The target is a DUF3806 domain-containing protein from Actinomycetes, possibly a single domain of it.

Target sequence: MSLPVPLTVETAAALADSVVDAARQLNGVELDFSEASLAQVDAILDEFHEIGSRATASATVAFGAYIGEVLVRNAGYRWRDTTAEERDLYGGWPMVVARDADQKVANPIGKAFKRVDNGPGEGVAFFYTVMAQS

Starting antibody Fv, numbered sequentially along each chain: VH: QVQLVQSGSELKKPGASVKVSCKASGYTFTDNDLHWVRQAPGQGLEWMGWINVKKGIITYADDFKGRFVFSLDTSVSTAYLQISSLKAEDTAVYYCARDLGSFGILAYWGQGTLVTVSS VL: DIVMTQSPLSLPVTPGEPASISCKSSQSLLNEFFKEFFLAWYLQKPGQSPQLLIYWAYYRFSGVPDRFSGSGSGTDFTLKISRVEAEDVGVYYCKQSLIGNAFGQGTKLEIK

A model of the two together, with the target as the first chain:
């Protein structure tokens, strides 16, 4: 699997921006990094379910970066590298978003994969609501 | 299990109209797009167009703009193909097919409806 | 418009032997966002509706035997059957869905 931009702390926002362009071009959807836009992300990821997360992996990572960026812009999170311990727990994903004020950590990329694999019970809009709470 | 059941064969004269139905079951009808595909006797498959079922947006292949009309009745999970001003060259099997999403991957097919147009 | 060209148009095989069907497109089928080729393969057995075999060039659809595989990239794609069985007889179609939708003209696989 290759990504349009390598996934790092420095490139996560750019990868999220590629989702905005792709959603506009492919789906006719305007994603604006608002909480409300996550319902549209849920609908798009639903389309990946029968295709499979292996086939859609590059796109699913990019949508995960978008979800993370929504948390960064609206809920006080920042991107950071996973710790060695977190990497073992999260299946090797190199990055999370974290909120220093209350020590919350979220794995939006892993969440996007769960949404694709398991369907609406893994909703990303609901995930945001839970993670944004203080 | 996903199932697409089409209406029965039709015998028509040139100039008449026909309406083929495609009833879907085993999934939420608005979750996936539907396509229509034509196959003339002894010929290959020819894509006619598709319907975004959730949004109700219809796209026709260039050769099928005009006499071919797609429509939906979501209350009975059914898609329709109507062909007006039938010509002998419209004789074909017409298939409906369900996309895996919106990507043109035709995973589930109806059994086909033979429309015969002869004088 | 993207033109899809299959070869051969007729393919006689002996059961147990491999088979290869080529599909060429007039332009690349790569989707830049997904990084996948929007090419699928279908089989239409005699008297039946078409059935999906492979999507996005490489991925086997659920229930399709693993003797079917897809390969290729860009504009050149191949469907392979590692050991042809009698039930594999029919017409094989490739289809692109990158820009619009278009089928190849079909390859008839027959037992000789």
């Amino acid at each position: 699997m290759s990504l349009p931009v390598p996934l790092t702390v420095e490139t996560a926002a750019a990868l999220a921006d590629s989702v905005v362009d792709a959603a506009r071009q492919l789906n006719g959807v305007e994603l604006d990094f608002s909480e409300a836009s996550l319902a549209q992300v849920d609908a798009i990821l639903d389309e990946f379910h029968e295709i499979g997360s292996r086939a859609t992996a590059s796109a699913t990572v990019a949508f995960g970066a978008y979800i993370g960026e929504v948390l960064v812009r609206n809920a006080g999170y920042r991107w950071r590298d996973t710790t060695a311990e977190e990497r073992d727990l999260y299946g090797g994903w190199p990055m999370v978003v974290a909120r220093d004020a209350d020590q919350k950590v979220a794995n939006p990329i892993g969440k996007a994969f769960k949404r694709v694999d398991n369907g609406p019970g893994e909703g990303v809009a609901f995930f945001y609501t839970v993670m944004a709470q203080s | 299990q996903v199932q697409l059941v089409q209406s029965g064969s039709e015998l028509k004269k040139p100039g008449a109209s026909v309406k083929v139905s495609c009833k879907a079951s085993g999934y939420t009808f608005t979750d996936n797009d539907l396509h229509w595909v034509r196959q003339a006797p002894g010929q290959g498959l020819e894509w006619m167009g598709w319907i975004n079922v959730k949004k109700g947006i219809i796209t026709y292949a260039d050769d099928f703009k005009g006499r071919f009309v797609f429509s939906l009745d979501t209350s009975v999970s059914t898609a329709y193909l109507q062909i007006s001003s039938l010509k002998a060259e419209d004789t074909a099997v017409y298939y409906c097919a369900r996309d895996l999403g919106s990507f043109g991957i035709l995973a589930y097919w109806g059994q086909g409806t033979l429309v015969t147009v002869s004088s | 418009d993207i033109v899809m060209t299959q070869s051969p148009l007729s393919l006689p095989v002996t059961p147990g032997e491999p088979a290869s069907i080529s599909c060429k497109s007039s332009q690349s089928l790569l989707n830049e966002f997904f990084k996948e080729f929007f090419l699928a393969w279908y089989l239409q057995k005699p008297g039946q509706s078409p059935q999906l075999l492979i999507y996005w060039a490489y991925y086997r659809f659920s229930g399709v035997p693993d003797r079917f595989s897809g390969s290729g990239s860009g504009t050149d794609f191949t469907l392979k059957i590692s050991r042809v069985e009698a039930e594999d007889v029919g017409v094989y179609y490739c289809k692109q869905s990158l820009i619009g939708n278009a089928f190849g003209q079909g390859t008839k696989l027959e037992i000789k």

All structures here are modeled, and every binding outcome is predicted from them rather than measured.

## Mutant 1

With heavy Arg98Asn, the predicted complex weakens sharply. This CDR-H3 arginine forms a salt bridge with the target's Glu50, and the mutant has no reliable pose. Asparagine is shorter and neutral, so it probably cannot replace that pairing.

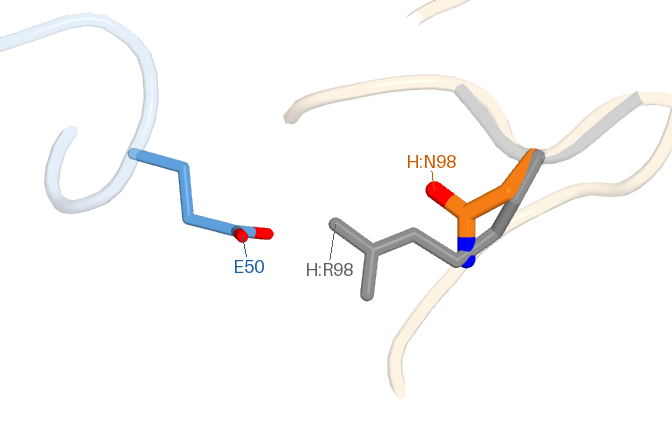
Heavy Arg98Asn overlaid on the earlier pose near Glu50, with the old side chain gray, the new one orange and target residues blue. Here and below, any dashes link polar atoms that lie close in one sampled model; a bond that most other predictions lack is treated as absent in the text.

## Mutant 2

In silico, heavy Gly101Asp drops affinity far below the incumbent's. The glycine only grazes the target's Glu47, and the mutant's placement is uncertain. Aspartate may crowd the spot, repel that glutamate or strain the loop.

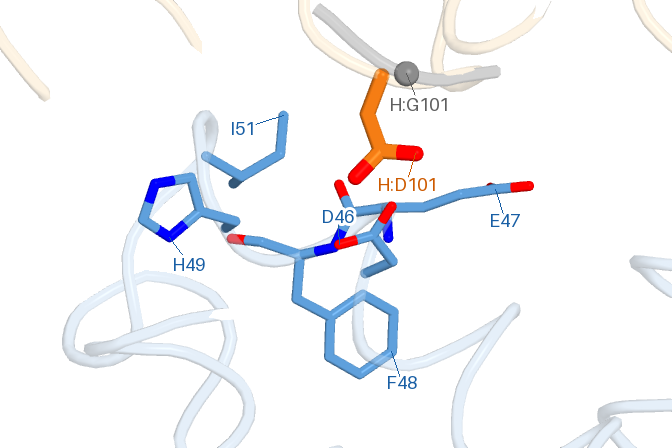
Heavy Gly101Asp overlaid on the earlier pose near target Asp46, Glu47 and Phe48.

## Mutant 3

Heavy Phe103Ile/light Tyr59Trp is predicted to make a much looser binder. Heavy Phe103 rests against the target's Phe48 and Ile51, and light Tyr59 against its Arg54 and Ala55. No convincing complex emerges, and either the lost ring or the enlarged one could be responsible.

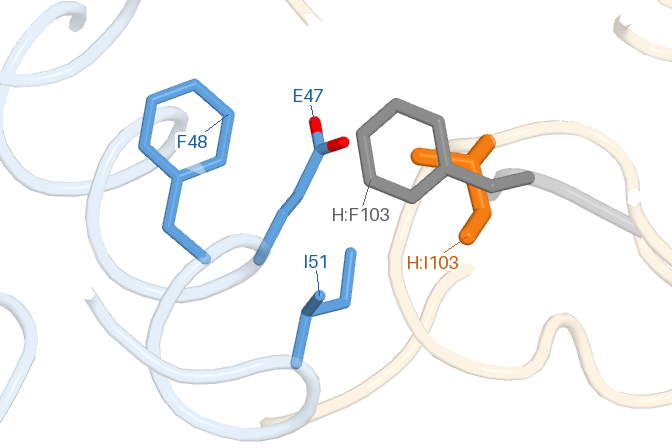
Heavy Phe103Ile with target Glu47, Phe48 and Ile51.

## Mutant 4

The computed outcome for heavy Leu100Val/light Tyr59Met is a large loss. Valine keeps leucine's contacts with the target's Glu50 and Ile51, but methionine leaves its Arg54 and only brushes Ala55. Hydrogen bonds from heavy Asn32 to Glu50 and from light Tyr55 to the Ile51 backbone disappear, as does light Phe34's contact with target Thr56, suggesting a wider loosening.

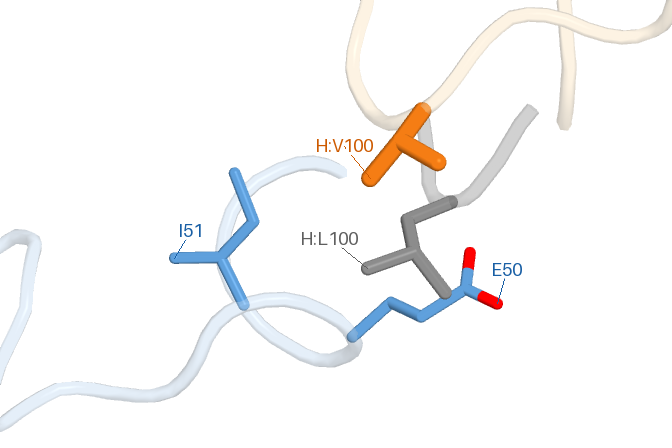
Heavy Leu100Val with target Glu50 and Ile51.

## Mutant 5

Owing to heavy Ala107Gly/light Glu36Gln, the modeled complex strengthens, and this becomes the incumbent. Light Glu36 hardly reaches the target's Ala55, whereas glutamine hydrogen-bonds to its backbone. An amide can donate to a carbonyl where a carboxylate cannot, which may explain the gain. Heavy 107 makes no lasting target contact either way, but could contribute indirectly.

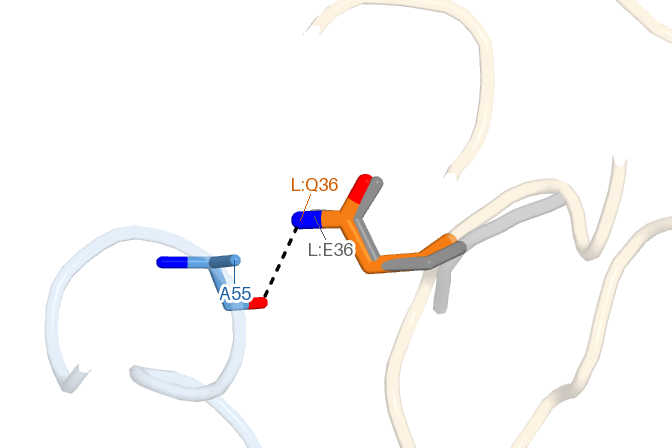
Light Glu36Gln with target Ala55.

## Mutant 6

In silico, heavy Phe103Glu/light Gln36Leu binds far more weakly than the incumbent. The pose is unresolved, but both changes look costly. Glutamate puts negative charge where a ring met the target's Glu47, Phe48 and Ile51, and leucine's side chain cannot hydrogen-bond to its Ala55.

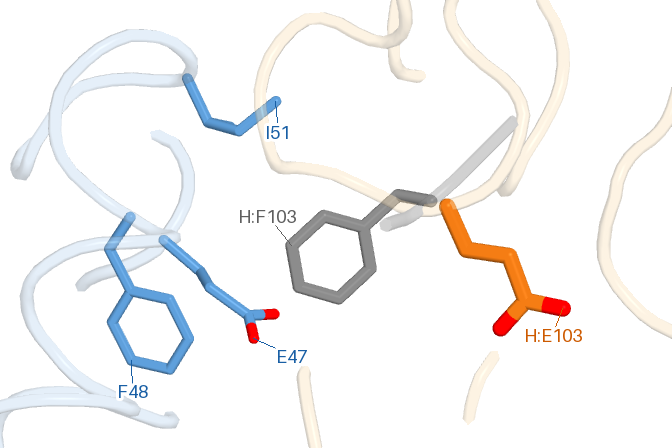
Heavy Phe103Glu overlaid on the earlier pose near target Glu47, Phe48 and Ile51.

## Mutant 7

Heavy Arg98Asn/light Phe34Tyr likely makes a much looser binder, with no dependable model of the complex. Light Phe34 sits among the target's Leu26, Phe48, Thr56 and Ala59, where a hydroxyl might fit poorly. However, Arg98Asn already costs heavily alone, so this says little about tyrosine.

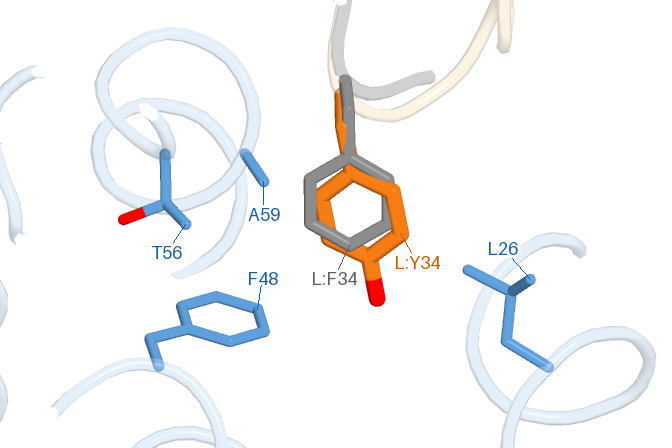
Light Phe34Tyr overlaid on the earlier pose near target Leu26, Phe48, Thr56 and Ala59.

## Mutant 8

The predicted outcome for light Lys35Asn is a gain, so it joins the incumbent. Lysine lies against the target's Ser58, while asparagine only skims Ser58 and Ser2. These contacts don't explain the improvement, though shedding an unpaired charge might help.

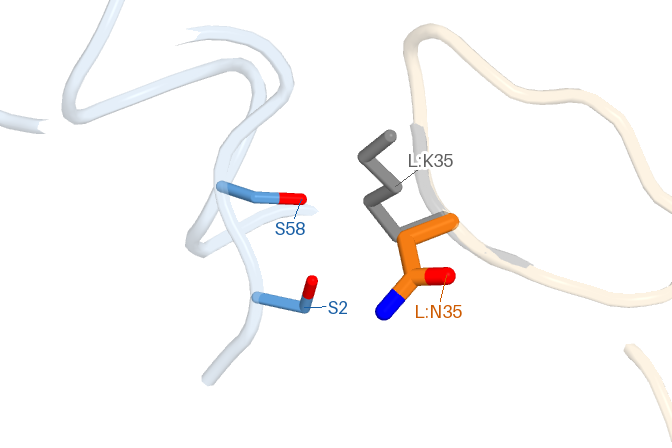
Light Lys35Asn with target Ser2 and Ser58.

## Mutant 9

With heavy Ser102Lys, the modeled complex holds about as well as before, and serine stays. Its hydrogen bond to the target's Glu47 gives way to a salt bridge, added packing and a hydrogen bond to the target's Leu26 backbone. Nearby hydrophobic contacts reshuffle: target Ile51, for example, loses heavy Leu100 and gains heavy Ile105. Such trades, plus the cost of immobilizing lysine, may cancel the benefit.

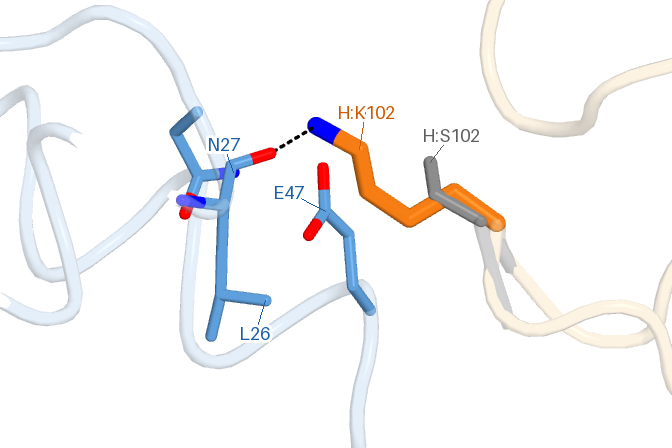
Heavy Ser102Lys with target Leu26, Asn27 and Glu47.

## Mutant 10

In silico, affinity declines steeply for heavy Asn52Ile/Phe103Tyr, which has no trustworthy pose. Asn52 in CDR-H2 makes no consistent target contact, though it may support its loop. Tyrosine adds a hydroxyl to the ring facing the target's Glu47, Phe48 and Ile51. This pair alone cannot tell us which change hurts.

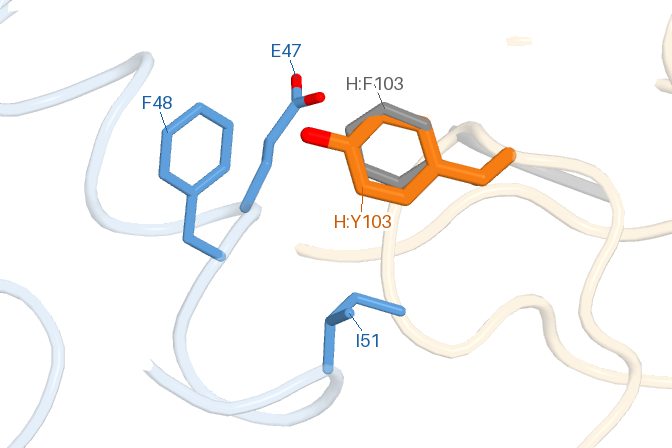
Heavy Phe103Tyr overlaid on the earlier pose near target Glu47, Phe48 and Ile51.

## Mutant 11

Heavy Phe103Tyr/light Phe37Asp likely leaves the binder neither tighter nor looser, and the incumbent stands. Tyrosine keeps the ring against the target's Phe48 and Ile51 and hydrogen-bonds to its Asn27 and Glu47. Light 37 has no sustained target contact before or after. Tyrosine can therefore fit, which points to Asn52Ile as the previous mutant's problem, unless Phe37Asp compensates here.

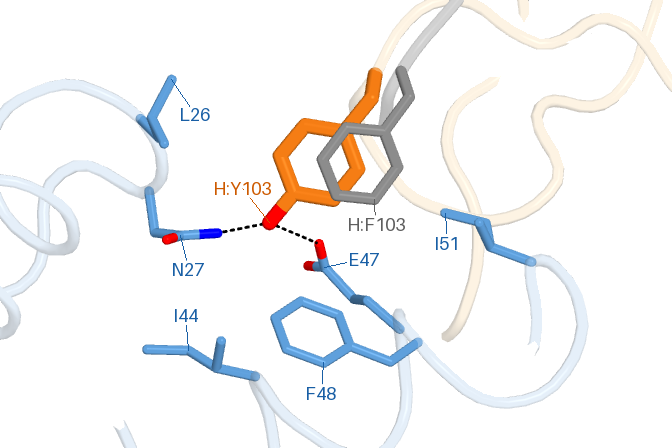
Heavy Phe103Tyr with target Asn27, Glu47, Phe48 and Ile51.

## Mutant 12

The computed outcome for light Asn31Gln/Phe33Leu is a gain, giving a new incumbent. The longer glutamine reaches the target's Leu26, where asparagine had no stable contact. Leucine retains phenylalanine's contacts with target Val19, Ala22, Ala59, Ala62 and Phe63, and its backbone now hydrogen-bonds to Ser58 and the Ala59 backbone.

Perhaps the smaller side chain lets CDR-L1 settle closer, though the two changes aren't separated. The gain comes despite losing light Tyr55's hydrogen bond to target Ile51, light Tyr59's contact with Arg54 and heavy Phe103's with Glu47.

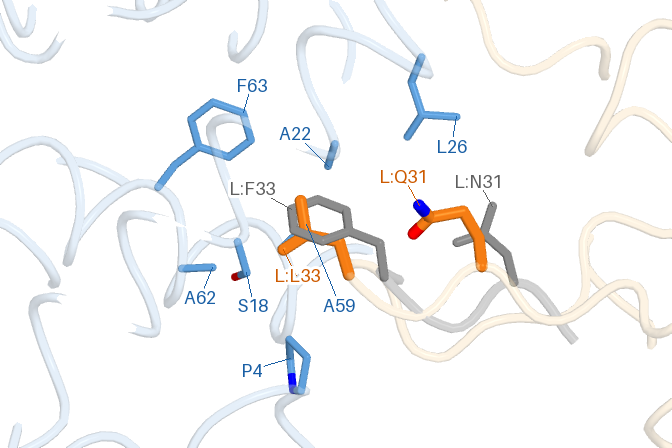
Light Phe33Leu and Asn31Gln with target Ala22, Leu26, Ala59, Ala62 and Phe63.

## Mutant 13

With heavy Phe103Val/light Glu32Asp, the predicted complex weakens greatly and its geometry becomes uncertain. Light Glu32 only glances off the target's Pro4 and Ser58. The likelier cause is valine being too small to cover its Phe48 and Ile51 as the ring does.

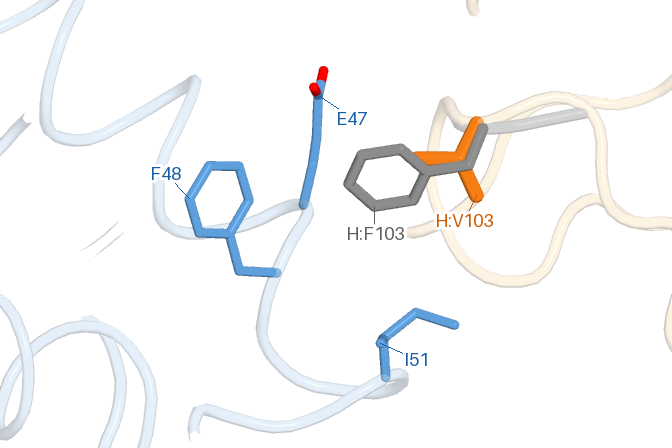
Heavy Phe103Val overlaid on the earlier pose near target Glu47, Phe48 and Ile51.

## Mutant 14

In silico, light Phe34Trp/Tyr59Met has lower affinity than the incumbent. Tryptophan keeps the contacts with target Leu26, Phe48, Thr56 and Ala59, and methionine still meets Ala55. Elsewhere, heavy Leu100 leaves the target's Glu50 and heavy Asp33 approaches its like-charged Glu47. Either change could cause this unfavorable shift.

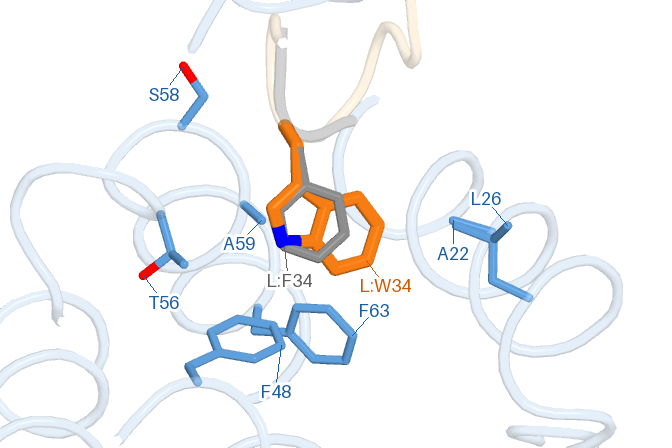
Light Phe34Trp with target Leu26, Phe48, Thr56 and Ala59.

## Mutant 15

Light Leu33Lys/Phe34Pro is expected to make a far looser binder, and no clear binding mode remains. Lysine brings charge to the nonpolar patch around the target's Val19 and Phe63. Proline removes the ring beside its Leu26 and Phe48 and may distort CDR-L1.

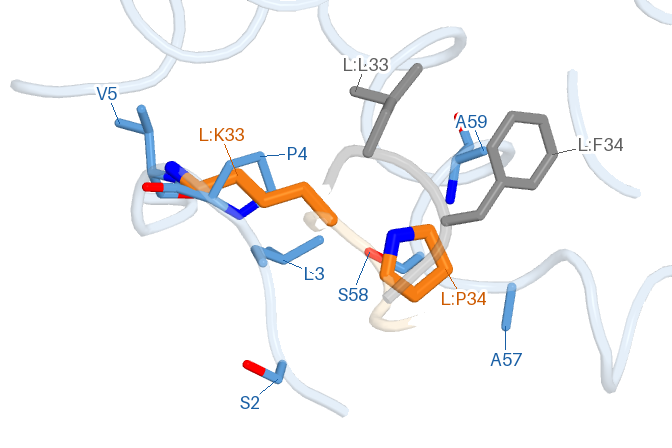
Light Leu33Lys and Phe34Pro overlaid on the earlier pose near target Pro4, Ser58 and Ala59.

## Mutant 16

The predicted outcome for heavy Arg98Val/Phe103Gln is a large loss, with the pose in doubt. Valine cannot form the salt bridge to the target's Glu50, and polar glutamine seems a poor partner for its Phe48 and Ile51. Either might be enough.

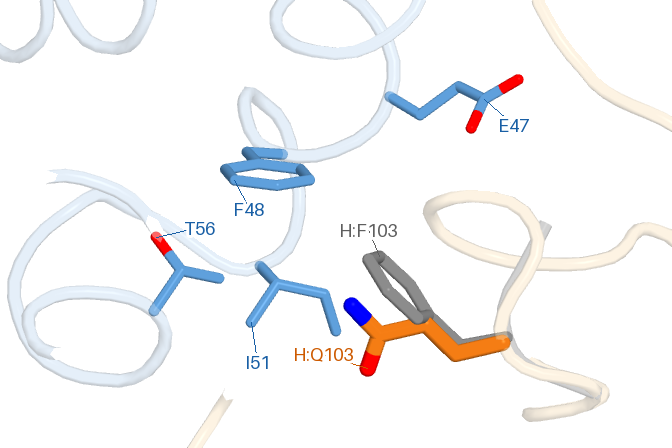
Heavy Phe103Gln overlaid on the earlier pose near target Glu47, Phe48, Ile51 and Thr56.

## Mutant 17

Owing to light Leu33Phe/Phe34Leu, the modeled complex weakens drastically and cannot be placed reliably. Earlier incumbents carry Phe33 against the target's Val19 and Phe63, so suspicion falls on losing the ring at light 34, beside target Leu26 and Phe48. Phe33 might also suit the altered loop less well.

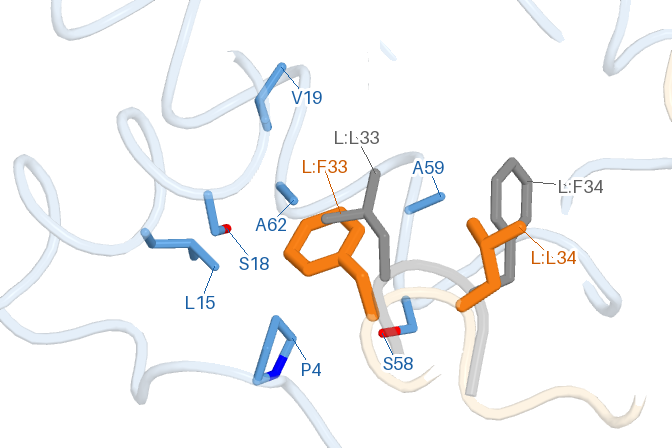
Light Leu33Phe and Phe34Leu overlaid on the earlier pose near target Val19, Ser58, Ala59 and Ala62.

## The resulting design

Mutant 12 is the best overall, carrying heavy Ala107Gly and light Asn31Gln/Phe33Leu/Lys35Asn/Glu36Gln. It is predicted to bind far better than the start, with a confidently modeled interface.

Final sequence: VH: QVQLVQSGSELKKPGASVKVSCKASGYTFTDNDLHWVRQAPGQGLEWMGWINVKKGIITYADDFKGRFVFSLDTSVSTAYLQISSLKAEDTAVYYCARDLGSFGILGYWGQGTLVTVSS VL: DIVMTQSPLSLPVTPGEPASISCKSSQSLLQELFNQFFLAWYLQKPGQSPQLLIYWAYYRFSGVPDRFSGSGSGTDFTLKISRVEAEDVGVYYCKQSLIGNAFGQGTKLEIK

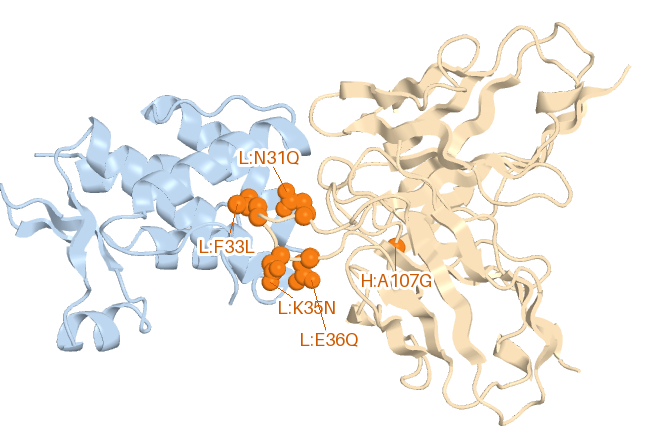
The final complex, with the target pale blue, the binder pale orange and changed side chains as orange spheres.

## What this target wants

At the target's acidic stretch, the predictions favor arginine at heavy 98 and a hydrogen-bonding Asn32 for Glu50, with heavy Leu100 lying across Glu50 and Ile51. Heavy Lys54 pairs with target Asp46 in the final model. Serine or lysine at heavy 102 serves Glu47 about equally well.

The neighboring hydrophobic surface appears to want rings: phenylalanine or possibly tyrosine at heavy 103 for target Phe48 and Ile51, and phenylalanine at light 34 for Leu26 and Phe48. Light Tyr55, Trp56 and Tyr59 cover the area around target Ile51 and Ala55. The patch at target Val19 and Phe63 suits a hydrophobe at light 33, ideally leucine alongside Gln31. Neutral amides are favored at light 35 and 36, with Gln36 bonding to the target's Ala55 backbone.

The predictions argue against removing heavy Arg98 or putting aspartate at heavy 101. With less certainty, since these changes come in pairs, they also disfavor nonaromatic residues at heavy 103, charge at light 33, and replacing heavy Asn52, light Phe34 or light Tyr59.